Designing a minibinder against CcmA

The target is the cell shape determination protein CcmA from Desulfuribacillus, or possibly one domain of it.

Target sequence: MFKKAAQRVDKVDTVVGPGTEFEGSIKATGIVRIDGKLKGSIETTGDIIIGDQGEVTADVDASNITIAGKIRGNISVKDKTTILQKGVVEGDIDTKSIVIEEGATFKGKCVMGEERKHSSNNQNNQNNKGGKSKAS

The starting design is an 84-residue minibinder: QEKEKLPRLEFENYEVAKNPDSARFFVTARIEEEDGEDEFESIMDKKYYQKFLRIVSKAEEFSDEELILKFENLLEESARSQRQ

Co-folded model of the target and the binder:
Amino acid sequence: MFKKAAQRVDKVDTVVGPGTEFEGSIKATGIVRIDGKLKGSIETTGDIIIGDQGEVTADVDASNITIAGKIRGNISVKDKTTILQKGVVEGDIDTKSIVIEEGATFKGKCVMGEERKHSSNNQNNQNNKGGKSKAS
Amino acid sequence: QEKEKLPRLEFENYEVAKNPDSARFFVTARIEEEDGEDEFESIMDKKYYQKFLRIVSKAEEFSDEELILKFENLLEESARSQRQ
């Protein structure tokens, strides 16, 4: 990655360790690593790492997130969401791209990619029931 | 209202917990195109659910047409394997 990524990897602002249960809000500018239990919210301009022992019930906002443990809540990520092999995610994800490793579990809705504005505006598409629908 | 979100790809999935003999997964996908949208919906066993996840994990590598074809093929394979 670039100097920005290396700087963030070199500096971890917050660690919630495996024996910690935290309830509250975290606001940071670097890397936030959760290896314990957290309820509340996490907001950082950097990255969030949920370790394999982490159990998070929170709304989160970050540039990137890597999930090896469990998270329930709304995940808003500016760039990349990665759910590792034993990661479990329940909730909604808004991200630019997502990588879900084999074995990972994701339960919820994910929206990804750049926003598009074409014929599918709220009202206009309702007139034509046809759209290209592929339900099974 | 000030932000209209029409992402390229929206997908949803969850486990259908009513079959203790084998897990089933409900999946949906919606691809926003220039002239409309394509929607996919299926219930899959774990094998095909994992393939679905792999497709979405590589979605940036595919054109819209390629992505649609991959979902179409996956749904057909899944349906054939479960219902003959």
């Amino acid at each position: 990655m670039f100097k920005k990524a290396a700087q963030r990897v070199d500096k971890v602002d917050t660690v919630v360790g495996p024996g910690t249960e935290f309830e509250g809000s975290i606001k940071a500018t670097g890397i936030v690593r959760i290896d314990g239990k957290l309820k509340g919210s996490i907001e950082t301009t950097g990255d969030i790492i949920i370790g394999d022992q982490g159990e998070v019930t929170a709304d989160v906002d970050a540039s990137n997130i890597t999930i090896a443990g469990k998270i329930r809540g709304n995940i808003s990520v500016k760039d990349k969401t990665t759910i590792l092999q034993k990661g479990v995610v329940e909730g909604d994800i808004d991200t630019k791209s997502i990588v879900i490793e084999e074995g990972a579990t994701f339960k919820g809705k994910c929206v990804m990619g750049e926003e598009r504005k074409h014929s599918s505006n709220n009202q206009n598409n309702q007139n034509n029931k046809g759209g290209k629908s592929k339900a099974s | 209202q000030e932000k209209e979100k029409l992402p390229r790809l929206e997908f949803e999935n969850y486990e259908v917990a009513k079959n203790p003999d084998s897990a089933r997964f409900f999946v949906t996908a919606r691809i926003e195109e220039e002239d409309g949208e394509d929607e996919f919906e299926s219930i899959m066993d774990k094998k095909y659910y994992q393939k679905f996840l792999r497709i979405v994990s590589k979605a940036e590598e595919f054109s819209d047409e390629e992505l649609i074809l991959k979902f179409e093929n996956l749904l057909e394979e899944s349906a054939r394997s479960q219902r003959q």

The site lies toward the target's C-terminus, where the binder's first strand pairs with the strand running from Thr105 to Met112. Its first helix meets the neighboring strand around Ile100, and other parts touch the tail beyond. All structures and binding changes here come from computer prediction, with nothing measured in the lab.

Each trial mutates the template, meaning the best design so far, and is compared with it. Mutated positions are the binder's, and residues numbered above 84 are always the target's.

The first trial makes two loop mutations, E32T and E34W, and predicted affinity declines sharply. Glu32 and Glu34 had hydrogen bonds to Arg116 and His118. Removing acids beside this basic stretch may be costly, but the variant cannot be placed reliably, so its contacts are unknown.

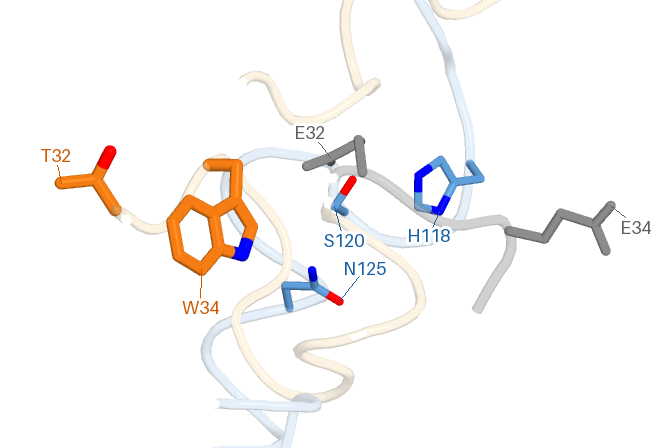
E32T and E34W near target His118, Ser120 and Asn125, with old side chains gray, new ones orange and target residues blue. Throughout, dashed lines are the polar contacts of just the one model drawn; the text counts only contacts that most of the models share.

Given L9M and E33Q in trial 2, the model expects essentially unaltered binding. In the first strand, methionine keeps leucine's backbone hydrogen bonding and packing with Met112. Neutral Gln33 loses the salt bridge to Lys132, which therefore looks dispensable.

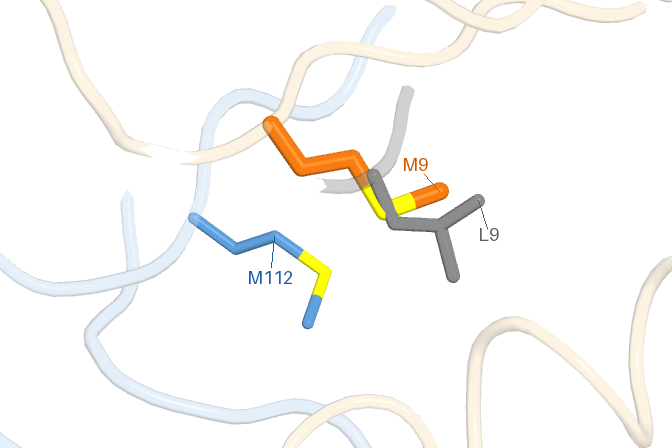
L9M beside target Met112.

In trial 3, the binder carrying N13I and E33P computes as binding far more favorably than the template. At position 13 in the first strand, isoleucine gives up asparagine's hydrogen bond to the Phe106 backbone, but still rests against Phe106 and pairs with Gly108. A nonpolar, strand-favoring residue plausibly suits that aromatic neighbor. Pro33 drops the Lys132 salt bridge and may stiffen its loop.

The binder also shifts, and Arg116 loses a hydrogen bond with Leu6, a salt bridge with Asp64 and a presumably repulsive encounter with Arg8. Neither mutation can take sole credit, and both enter the template.

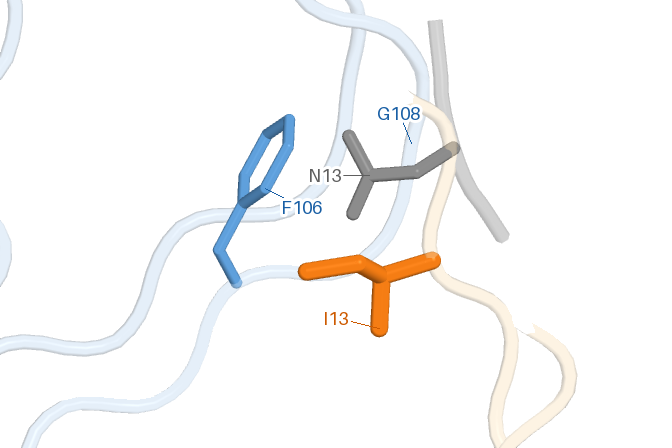
N13I with target Phe106 and Gly108.

For trial 4, E4V with Y49W, predicted affinity falls. Val4, in the opening loop, keeps the backbone hydrogen bond to Arg116, and Trp49 in the first helix only grazes Ala104 and Phe106, as tyrosine did. Binder Phe11 loses touch with Ile100, but the contacts give no clear cause.

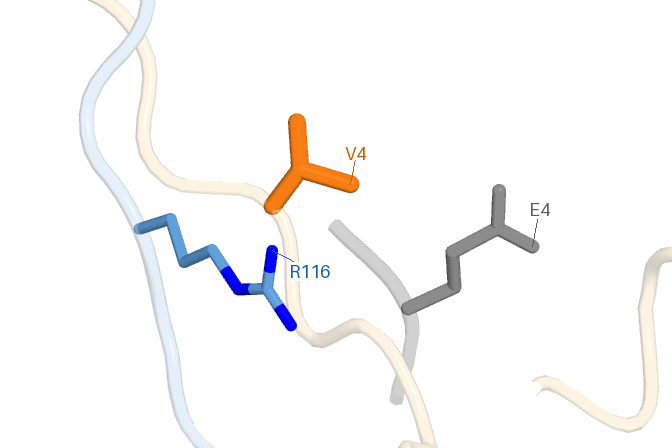
E4V beside target Arg116.

Given Q1N and V56I in trial 5, expected binding is about the same, although the pose moves. Neither residue at position 1 engages the target, and Ile56 in the first helix brushes Ile98 and Met112 just as valine did.

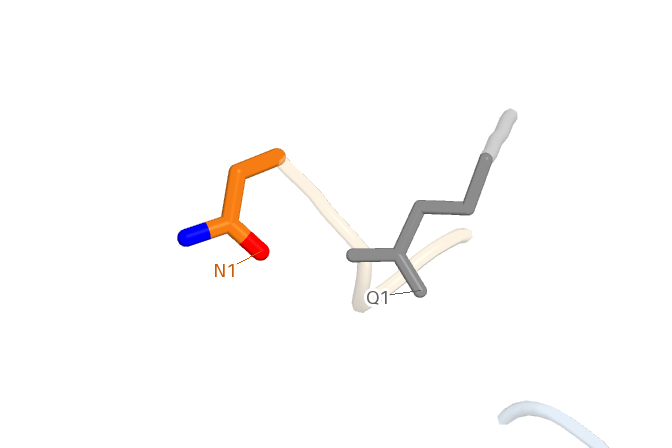
Q1N, with no target residue near enough to draw.

Trial 6 brings L9I and E10D to the first strand, and computed binding is comparable to the template's. Ile9 preserves the contacts with Met112. The shorter Asp10 still lies against Val111 but loses Lys109, salt bridge included. The binder shifts and its Phe11 leaves Ile100, so neither that contact nor the charge pair appears essential.

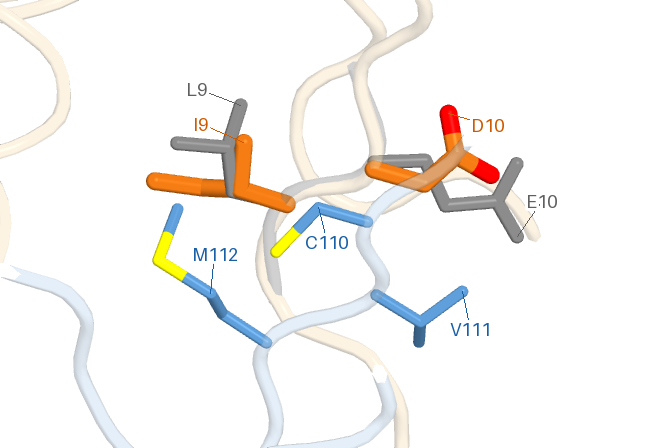
E10D and L9I with target Cys110, Val111 and Met112.

With K3T and S57W in trial 7, predicted affinity drops steeply. Thr3 gives up only a glancing contact with Arg116. In the first helix, Ser57 sat against Val99 and hydrogen-bonded to the Ile100 backbone, whereas tryptophan keeps only the packing. Its large ring may fit poorly so close to the target's strand, though the mutations are not separated.

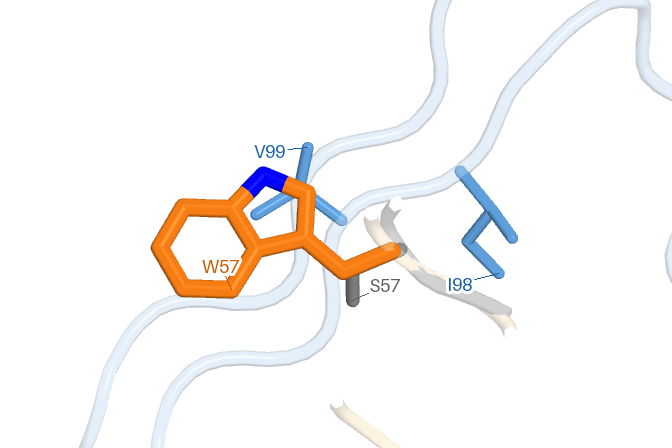
S57W with target Ile98 and Val99.

Given K3Q and F11N in trial 8, the model expects greatly diminished binding, and finds no dependable pose. Lys3 was peripheral, but Phe11 in the first strand nestled among Ile98, Ile100, Phe106, Cys110 and Met112. Putting a small polar amide into that hydrophobic patch is the likelier cause.

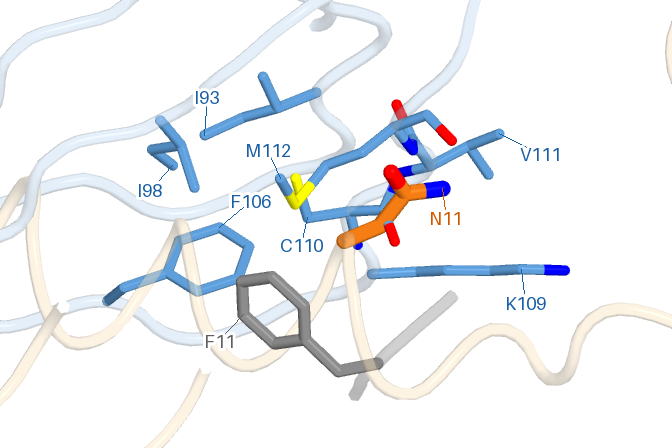
F11N among target residues including Ile98, Phe106, Cys110 and Met112.

In trial 9, the binder with S57E and A59F, both in the first helix, is computed to bind much like the template. Glu57 keeps Val99 but loses the hydrogen bond to Ile100. Phe59 reaches Met112 and Gly113, and as the binder shifts, its Val56 settles on Met112 while Phe11 leaves Ile100. Either new packing offsets the losses, or that hydrogen bond matters little and tryptophan's bulk was the likelier problem earlier.

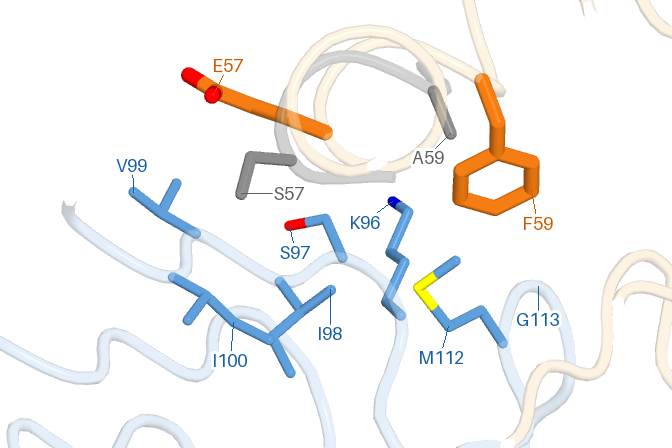
S57E and A59F with target Lys96 to Ile100, Met112 and Gly113.

For trial 10, E4D with L6K in the opening loop, predicted affinity improves. Glu4 and Leu6 had backbone hydrogen bonds to Arg116 and Glu114 respectively, and Leu6 also leaned on Arg116. In the shifted pose, both replacements only skim the target. Polar side chains may suit this charged stretch, but the contacts do not explain the gain. Both mutations join the template.

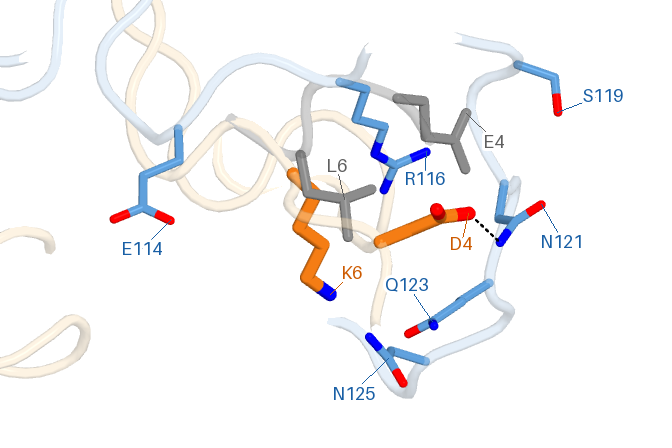
L6K and E4D near target Glu114, Arg116 and Ser119.

Given F26W and E37I in trial 11, expected binding is diminished. Neither position 26, in the second strand, nor loop position 37 has a lasting target contact before or after. Binder Glu10 stops packing against Lys109, so the effect may be indirect.

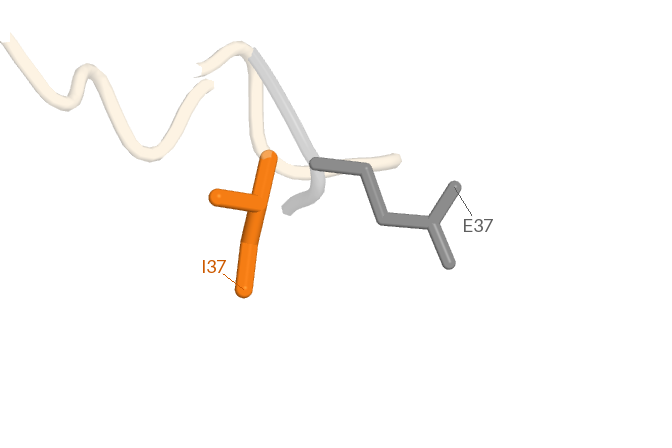
E37I, with no target residue within drawing range.

Trial 12 introduces E34P and E76K, and computed binding is far less favorable than the template's. Glu34 now forms a salt bridge with Arg116, which proline cannot make. Position 76, in the second helix, stays off the target, although its charge reversal could disfavor the lysine-rich tail. Both replacements of Glu34 accompany large losses, suggesting that the acid matters, though neither comes alone.

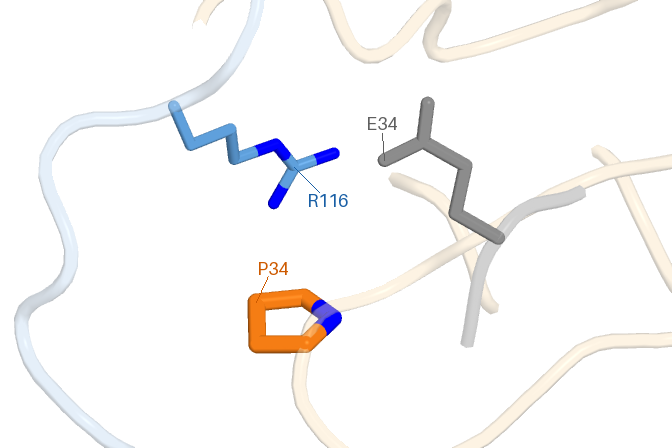
E34P beside target Arg116.

For R8K with L9I in trial 13, predicted affinity declines heavily. Ile9 again holds Met112, but the pose changes and Lys8 lies against Glu114, without Arg8's backbone hydrogen bonding to Met112. Because L9I was tolerated on an earlier template, suspicion falls on R8K, which may loosen this end of the strand pairing despite conserving charge.

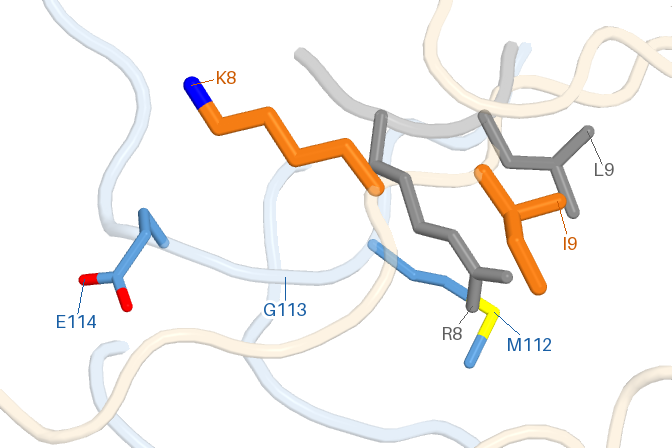
L9I and R8K with target Met112, Gly113 and Glu114.

Given F26W and D38Y in trial 14, the model expects weaker binding. Asp38, in a loop, scarcely reached Asn128, while tyrosine lies on Gly130 and Gly131, and binder Glu15 gains a salt bridge to Lys107. These additions do not explain a decline. Trp26 again makes no steady contact, and may disturb the binder's own fold in both trials that include it.

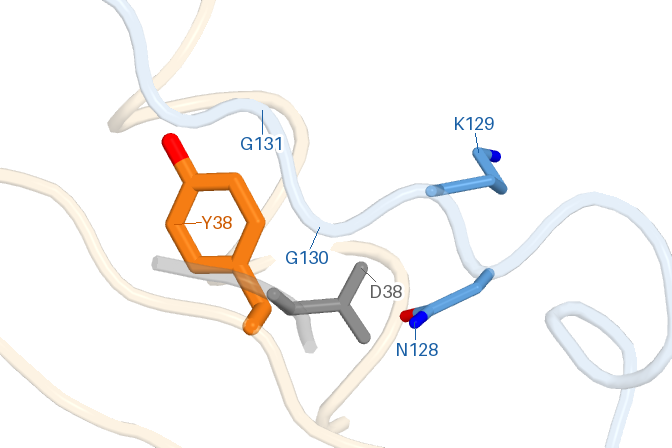
D38Y with target Asn128 to Gly131.

In trial 15, the binder carrying F11V and Q82V computes as much weaker than the template. Val11 retains its contacts with Cys110 and Met112 but falls short of Ile98 and Phe106. The binder shifts, bringing its Val56 onto Met112. Gln82 in the second helix had only fleeting contacts to lose, so position 11 probably needs size as well as hydrophobicity.

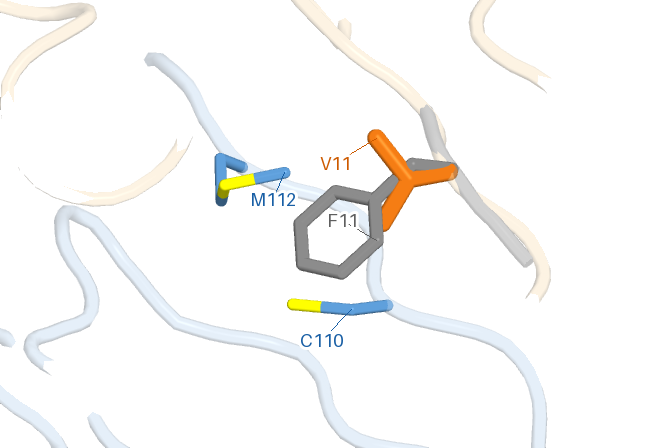
F11V with target Cys110 and Met112.

For trial 16, E72S with Q82N in the second helix, predicted affinity holds steady. Ser72 loses glutamate's packing and hydrogen bond with Gly131, and Asn82 loses light contact with Ala135 and Ser136. The far tail, rich in glycine and probably mobile, seems to contribute little here.

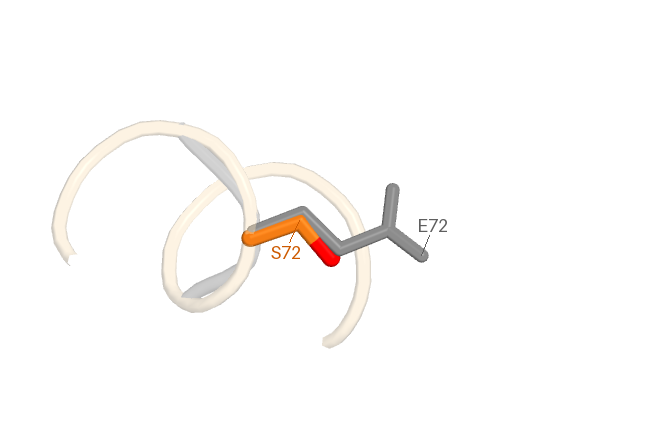
E72S, with no target residue close enough to show.

Given E10Q and L75M in trial 17, expected binding is little changed. Gln10 keeps the packing on Lys109 and Val111 without the salt bridge, again suggesting that the charge is optional. Met75 in the second helix lets go of Ser133, and in the shifted pose binder Lys5 hydrogen-bonds to the backbone of target Val77.

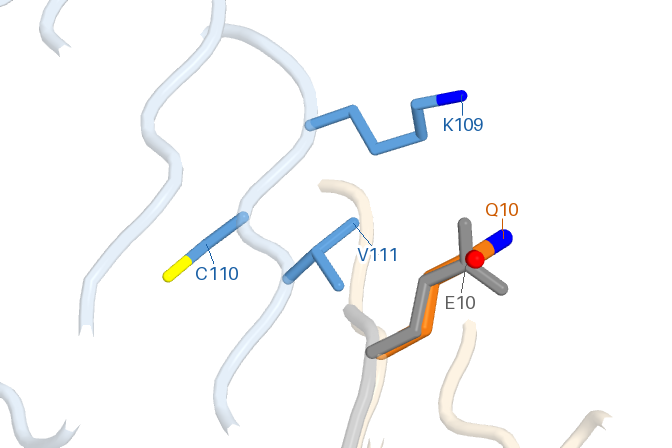
E10Q with target Lys109, Cys110 and Val111.

Trial 18 combines D38Y and E41A, and computed binding is far poorer than the template's. The binder moves, and this time Tyr38 finds no stable partner. Ala41, in the third strand, loses glutamate's faint contacts with Ser133 and Lys134. Removing two acids near a basic tail could hurt, but such small contact changes leave the drop unexplained.

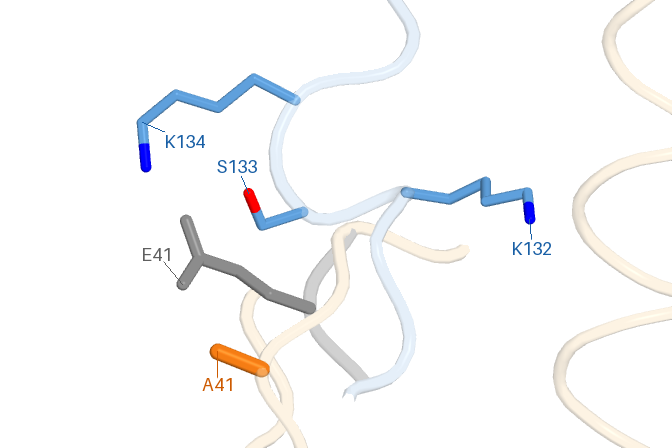
E41A with target Lys132, Ser133 and Lys134.

The best design is the template from trial 10, carrying E4D, L6K, N13I and E33P. It is predicted to bind far better than the starting design, with a confidently modelled interface.

Final sequence: QEKDKKPRLEFEIYEVAKNPDSARFFVTARIEPEDGEDEFESIMDKKYYQKFLRIVSKAEEFSDEELILKFENLLEESARSQRQ

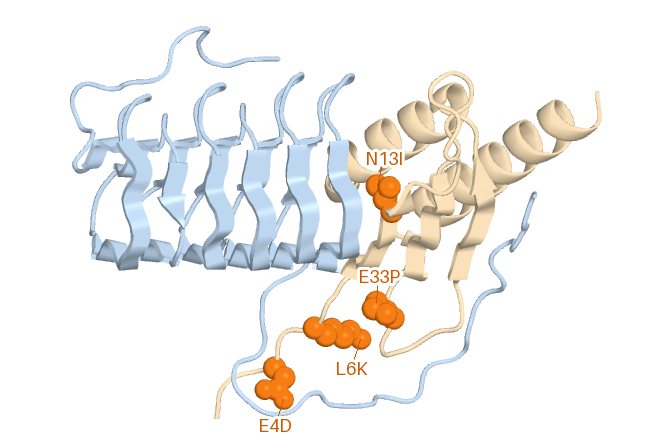
The final complex, with the target pale blue, the binder pale orange and side chains that differ from the start as orange spheres.

Against this target, the predictions favor a binder strand, residues 8 to 14, paired along target Phe106 to Met112. They favor a large aromatic at position 11 that reaches Ile98 and Phe106, with isoleucine at 13 and arginine at 8. Position 9 accepts leucine or methionine, and probably isoleucine, while position 10 can do without its charge. The first helix covers Val99 and Ile100 through Ser57 and Leu53, and glutamate at 57 is tolerated alongside Phe59. In the loops, the favored choices are Asp4, Lys6, Pro33 and an acid at 34 facing Arg116.

The predictions argue against small or polar residues at 11, tryptophan at 26 or 57, tyrosine at 38 and replacing Glu34, and extra contacts with the far tail bring no evident benefit. Because every trial changes two positions, each of these single-residue preferences remains an inference.